# Fitting a nanobody to a HicB-like antitoxin

A phenylalanine on a strand marks this site, with proline-bearing loops and acidic side chains around it. The target is a HicB-like antitoxin domain-containing protein from Rhodospirillales, and the binder is a nanobody. Every structure and binding outcome here is computed, not measured.

Target: MNYTYAVVIETDDLGGFSAFFPDLPGCVGAGDSVEACFQDALDALALHLAGMIEDGDSLPAPTPLSDVEVDPDIQVAAILLASVPVTGRTMRVNITMDATLVAAIDGVTSNRSAWLADAALRALRSNR

Starting nanobody: QVQLVESGGGLVQPGGSLRLSCAASGFISGGYIMGWYRQAPGKQRELVARFVSNGYTNYADSVKGRFTISGDNAKNTVYLQMNSLKPEDTAVYYCNANEYLPGPRLRLNKYWGQGTQVTVSS

In silico complex, binder last:
Amino acid sequence: MNYTYAVVIETDDLGGFSAFFPDLPGCVGAGDSVEACFQDALDALALHLAGMIEDGDSLPAPTPLSDVEVDPDIQVAAILLASVPVTGRTMRVNITMDATLVAAIDGVTSNRSAWLADAALRALRSNR
Amino acid sequence: QVQLVESGGGLVQPGGSLRLSCAASGFISGGYIMGWYRQAPGKQRELVARFVSNGYTNYADSVKGRFTISGDNAKNTVYLQMNSLKPEDTAVYYCNANEYLPGPRLRLNKYWGQGTQVTVSS
Repeated sequence: MNYTYAVVIETDDLGGFSAFFPDLPGCVGAGDSVEACFQDALDALALHLAGMIEDGDSLPAPTPLSDVEVDPDIQVAAILLASVPVTGRTMRVNITMDATLVAAIDGVTSNRSAWLADAALRALRSNR
Repeated sequence: QVQLVESGGGLVQPGGSLRLSCAASGFISGGYIMGWYRQAPGKQRELVARFVSNGYTNYADSVKGRFTISGDNAKNTVYLQMNSLKPEDTAVYYCNANEYLPGPRLRLNKYWGQGTQVTVSS
């Protein structure tokens, strides 16, 4: 499952680059170039999102790139879209649903659980 | 306000080792990056190593394989283990911390320590 968030890369002009995410407080990356910092930020994003999913936290809606506001004291090297695949742990859940709805789902899939998980992911994305 | 206190510098022979530590006094909330920069005489300050609060690390090419940065989030402290030291590692080493602040506009507070001298002399 791919998730996409804006990332701001700033520099101190001393060889340090830092990445931080407007939508994900605590998710940060670092590097000695824009490219290295961006790669570290992708790794950090994947780990951060996986941890949120494991903890049952809601994922924030992404801020559009054009809406990102940065304090003018920050020296921005880049503002980019970071997109990463995230694999969460599977857990067994028990749910109660309308029997007619269950039959309709079974009519279009041979794997009820997979279909439901995919439908839930689509619904979460559309709320962004 | 956050204050950074470095320790562990000194004089060593080439091939020797030192361990620097940097403790942050005060509150660092959310995500932070702490790390080490160094400045040799007549040179510009340069990045050595950085520790991200979620455990990620990165290093300047010149120190990879020789230096190891680690952190203790409970103590807001980072350590730099410096092995196989060379004369070109001689510099004042500065601790740095970047604190990322939430809000309607993204803000970043940067903090610097006073520096600790490392001298590698043959």

Numbering runs sequentially along each chain, not by an antibody scheme. Each round alters the incumbent, the best design so far. Substitutions are always in the nanobody, and target residues are marked as such.

## Lysine in place of Gly31

How does this variant stack up against the incumbent?

Result: Roughly level in predicted binding. In CDR1, lysine rests against target Gly26 and Val28, which glycine only grazes. The added contact brings no clear gain, so Gly31 stays.

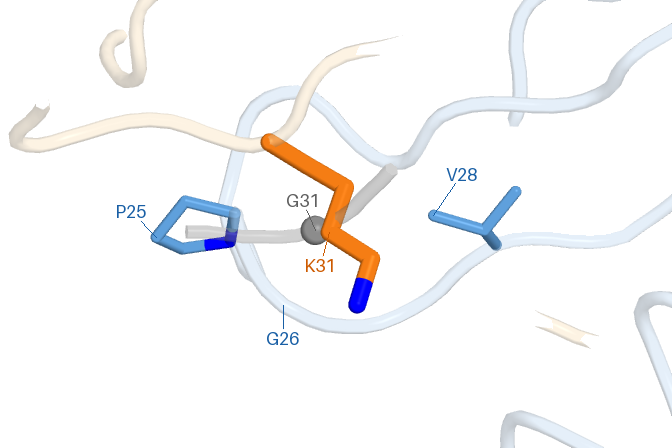
Lysine in place of Gly31 near target Gly26 and Val28, with the old side chain gray, the new orange and target residues blue. Here and below, any dashes link polar atoms that lie close in one sampled model; the description keeps to bonds found in a majority of the models.

## Alanine in place of Gly31, tyrosine in place of Pro102, isoleucine in place of Arg105

Should this trio be prioritized?

Result: Yes, predicted binding rises, and all three carry forward. In CDR3, Tyr102 reaches target Pro22 and Pro25, where proline had no steady partner. Ile105 keeps target Glu69 and Val70 and adds Asp71, while Ala31 remains peripheral. Aromatic rings pack well against prolines, a plausible but unisolated contribution.

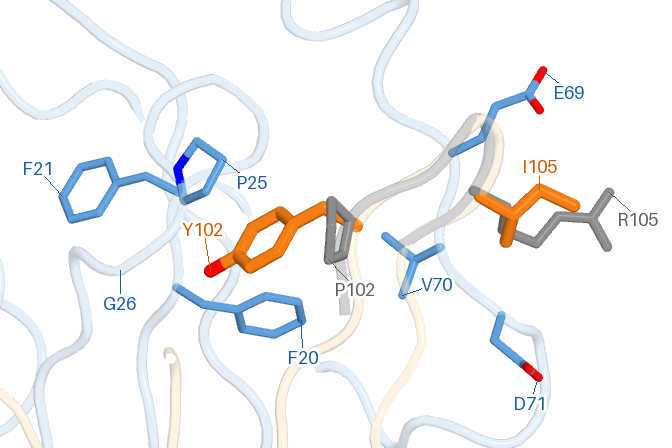
Tyrosine in place of Pro102 and isoleucine in place of Arg105, with target Phe20, Pro25 and Glu69 to Asp71.

## Threonine in place of Val52, phenylalanine in place of Leu106

Is this pair beneficial, detrimental or neutral?

Result: Detrimental, by prediction, so it is dropped. Thr52 in CDR2 still meets target Val28. Phe106 in CDR3 trades target Pro22 for Ile74 and loses leucine's backbone hydrogen bond to target Glu69, suggesting that the ring disturbs the backbone pairing.

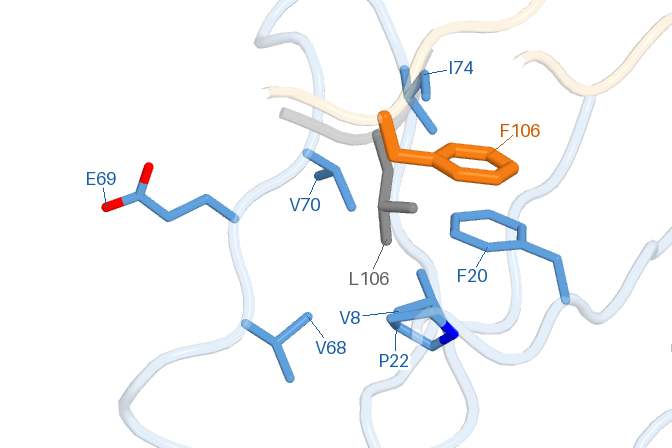
Phenylalanine in place of Leu106 among target Phe20, Pro22, Glu69, Val70 and Ile74.

## Glutamine in place of Asn58

Does this do anything to binding?

Result: Not really; the prediction is neutral. The longer CDR2 amide leaves target Ala30, touches target Asp32 and hydrogen-bonds to the target's Gly15 backbone. The exchange seems even, and Asn58 stays.

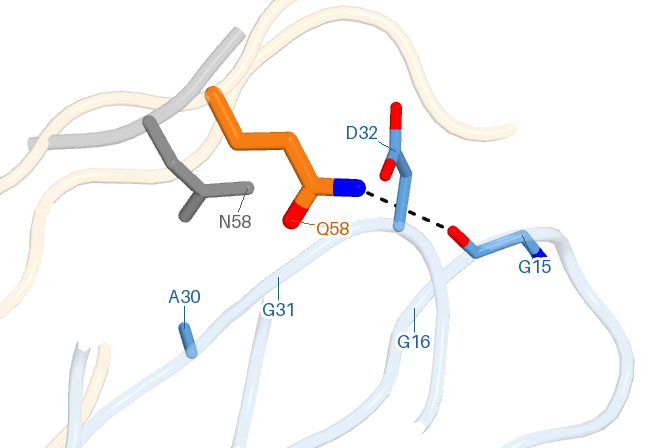
Glutamine in place of Asn58 near target Gly15, Ala30 and Asp32.

## Glycine in place of Tyr59, aspartate in place of Asn109

Does this pair make the nanobody stick better?

Result: Yes, modelled binding improves, and both are kept. Neither old residue holds the target steadily; Gly59 in CDR2 merely brushes target Leu14, and Asp109 in CDR3 has no steady partner. Any benefit is probably indirect: Asn58 gains a hydrogen bond to target Asp12, and Leu106 reaches target Val8.

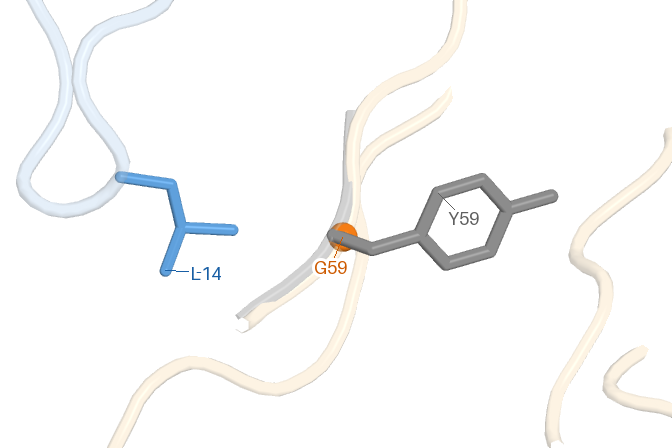
Glycine in place of Tyr59 near target Leu14, with the old binder laid onto the new pose.

## Threonine in place of both Tyr100 and Ile105

Is this a neutral change?

Result: No, it is predicted to be detrimental and is discarded. Tyr100 in CDR3 hydrogen-bonds to target Glu10 and lies against Phe20 and Ile74; threonine keeps only Phe20, probably lacking the reach. Position 105 also moves from target Glu69 to Val70 and Asp71.

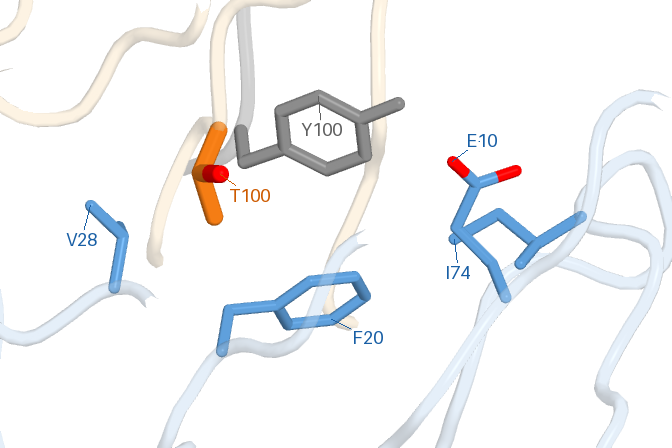
Threonine in place of Tyr100 near target Glu10, Phe20 and Ile74.

## Phenylalanine in place of Tyr102, histidine in place of Leu108

How does this variant compare with the incumbent?

Result: Far behind in predicted binding, so the incumbent stands. Tyr102 covers target Phe21, Pro22 and Pro25, while Leu108 lies along target Asp71, Asp73 and Ile74. The variant has no reliable modelled placement, so contacts cannot separate the lost hydroxyl from the more polar residue at 108.

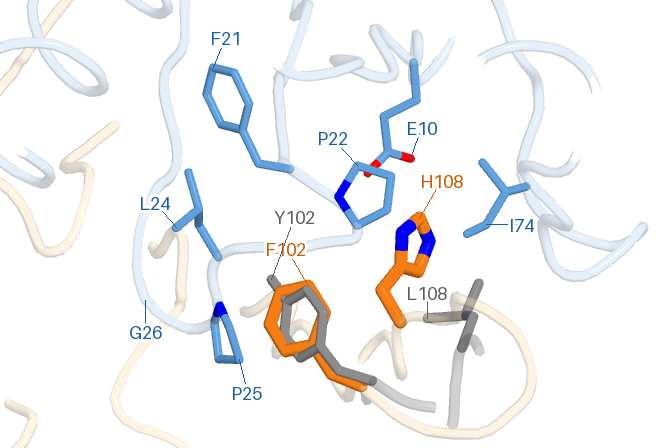
Phenylalanine in place of Tyr102 and histidine in place of Leu108, with target Pro22, Pro25 and Ile74.

## Asparagine in place of Lys110

Does this substitution deserve priority?

Result: No, predicted binding falls sharply, and lysine stays. This CDR3 lysine only skims target Asp73; asparagine has no steady contact, and Tyr100 loses its packing against target Glu10. These small changes hardly explain the drop, though positive charge may matter beside such an acidic surface.

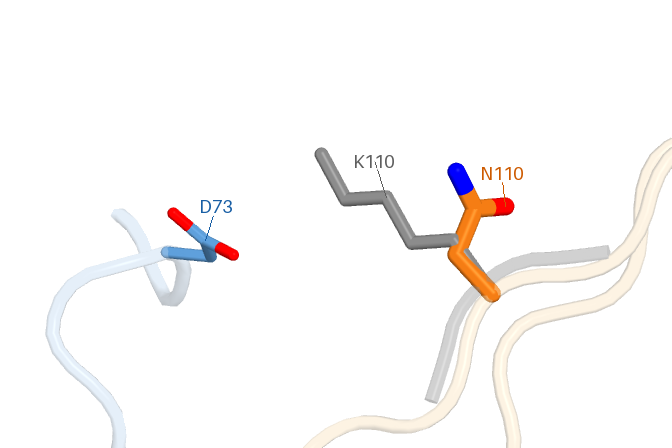
Asparagine in place of Lys110 near target Asp73.

## Tryptophan in place of Tyr56, serine in place of Asn58

Which label fits: beneficial, detrimental or neutral?

Result: Detrimental in the model, so neither is kept. Trp56 in CDR2 retains packing but loses tyrosine's hydrogen bonds to target Asp32 and the target's Gly31 backbone. Ser58 gives up asparagine's bond to target Asp12. Either loss could contribute.

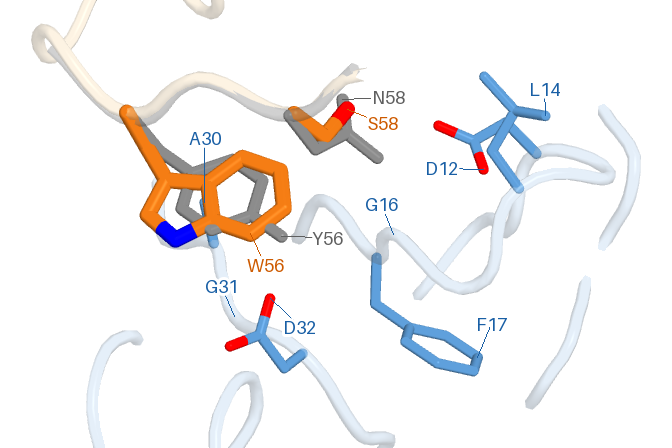
Tryptophan in place of Tyr56 and serine in place of Asn58, with target Asp12, Gly31 and Asp32.

## Serine in place of Arg50, methionine in place of Tyr102

Does this pair affect binding at all?

Result: Yes, it greatly weakens predicted binding and is dropped. Serine removes CDR2's salt bridges to target Glu10 and Asp12, methionine keeps only target Pro25, and the nanobody shifts. Lost charge pairing and lost ring packing are both plausible causes.

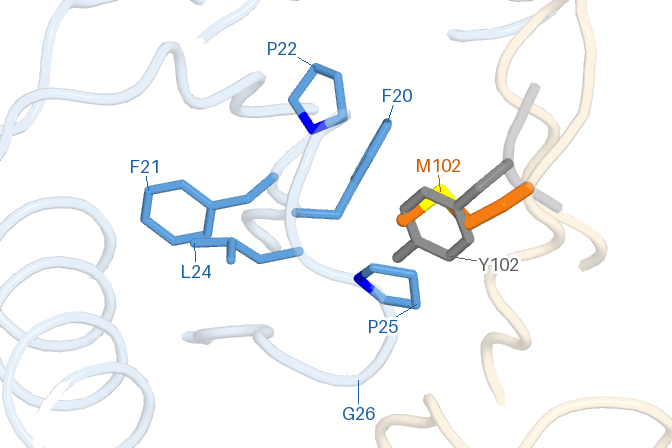
Methionine in place of Tyr102 beside target Phe21, Pro22 and Pro25.

## Serine in place of both Gly30 and Asn54, arginine in place of Tyr102

Does this trio improve the nanobody's grip?

Result: No, predicted binding is much worse, and the incumbent remains. Ser30 in CDR1 loses a faint touch on target Gly26, and Ser54 in CDR2 loses target Val28 and a hydrogen bond to Asp40. The pose moves, and Arg102 retains only target Pro25, perhaps suiting this nonpolar loop poorly.

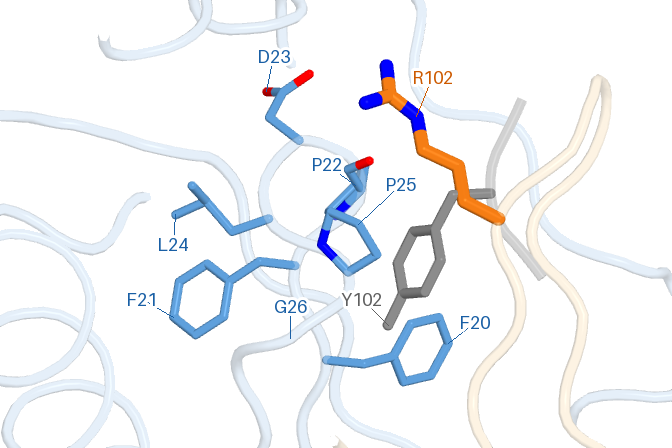
Arginine in place of Tyr102 beside target Phe21, Pro22 and Pro25.

## Serine in place of Tyr56, phenylalanine in place of Leu101

Is this pair neutral for binding?

Result: No, it is predicted to be beneficial, and both carry forward. As the nanobody repositions, Ser56 exchanges tyrosine's contacts with target Ala30 to Asp32 for a hydrogen bond to Asp40 on a target helix. Position 101 in CDR3 has no steady contact before or after. The new pose may matter more than either side chain.

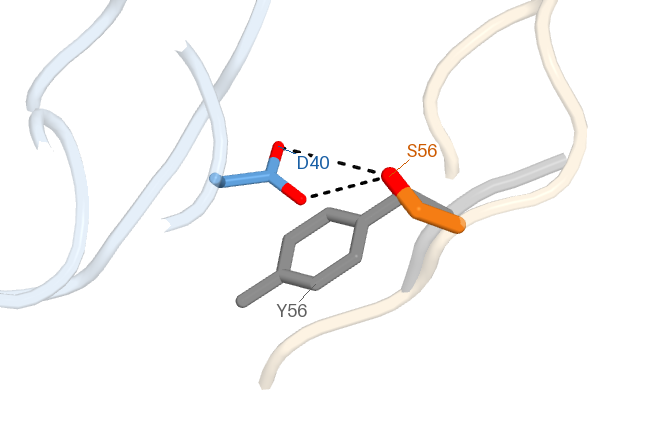
Serine in place of Tyr56 near target Asp40, with the old binder laid onto the new pose.

## Histidine in place of Tyr100, arginine in place of Tyr102

Where does this variant stand against the incumbent?

Result: Far behind by prediction, so both tyrosines stay. His100 still meets target Phe20 and Val28 but lacks tyrosine's hydrogen bond to target Ser18. Arg102 keeps target Pro25 and loses Phe20. Large aromatic rings seem to cover this patch better.

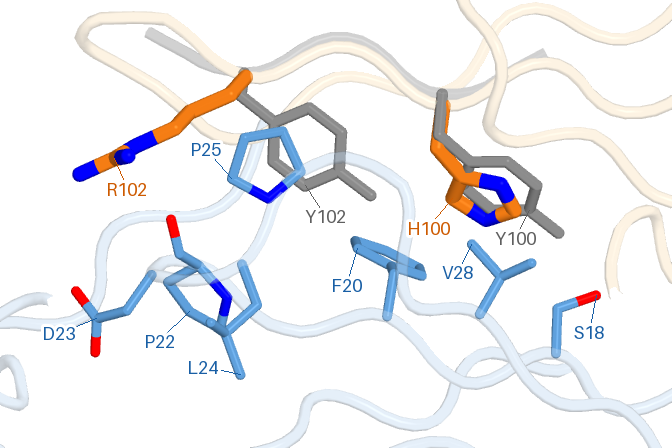
Histidine in place of Tyr100 and arginine in place of Tyr102, with target Ser18, Phe20 and Pro25.

## Valine in place of Asn58, arginine in place of Lys110

Is this pair worth prioritizing?

Result: Not particularly; predicted binding is about unchanged, and the incumbent stays. Val58 touches target Ala30 and Gly31 but cannot make asparagine's hydrogen bond to the Ala30 backbone. Arg110 preserves the salt bridge that lysine now forms with target Glu10, consistent with charge mattering here.

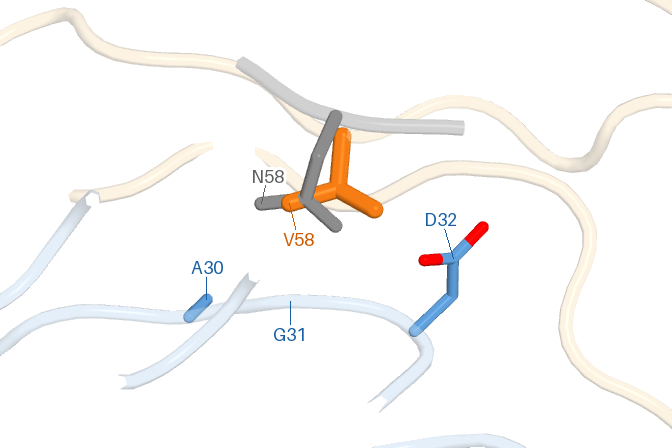
Valine in place of Asn58 near target Ala30 and Gly31.

## Tryptophan in place of Tyr102

Beneficial, detrimental or neutral?

Result: Beneficial in the prediction, and it is kept. Tryptophan retains tyrosine's contacts with target Phe20 and Pro25, adds Pro22, Leu24, Gly26 and Val28, and hydrogen-bonds to the target's Phe21 backbone. Made alone, this substitution earns the credit, probably through its broader ring and hydrogen-bond donor.

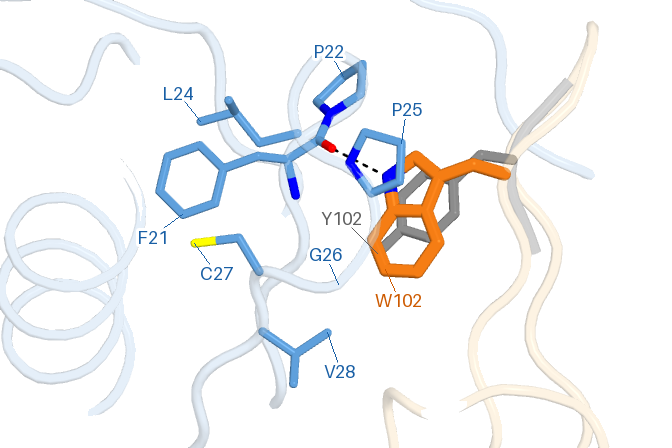
Tryptophan in place of Tyr102 among target Phe21, Pro22, Leu24, Pro25 and Val28.

## What this target wants

The best design carries Ala31, Ser56, Gly59, Phe101, Trp102, Ile105 and Asp109. Its modelled interface is confident, and its predicted binding far exceeds the start's.

Final nanobody: QVQLVESGGGLVQPGGSLRLSCAASGFISGAYIMGWYRQAPGKQRELVARFVSNGSTNGADSVKGRFTISGDNAKNTVYLQMNSLKPEDTAVYYCNANEYFWGPILRLDKYWGQGTQVTVSS

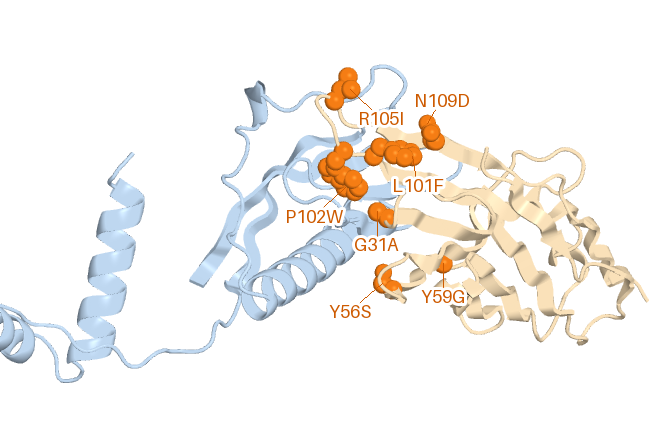
The final complex, with the target pale blue, the binder pale orange and side chains that differ from the start as orange spheres.

The predictions favor large aromatics over the target's Phe20 to Val28 patch: tryptophan at nanobody position 102 and tyrosine at 100. They favor aliphatic residues at 105, 106 and 108, with Leu106 pairing its backbone to target Glu69 and Asp71, and a positive side chain at 110 facing target Glu10. Arg50 appears worth keeping, Ser56 suits target Asp40, and positions 31 and 58 tolerate some variety.

The clearest thing to avoid is asparagine at 110. Methionine or arginine at 102, smaller residues at 100, phenylalanine at 106 and histidine at 108 also look unfavorable, though each is tested only alongside other substitutions.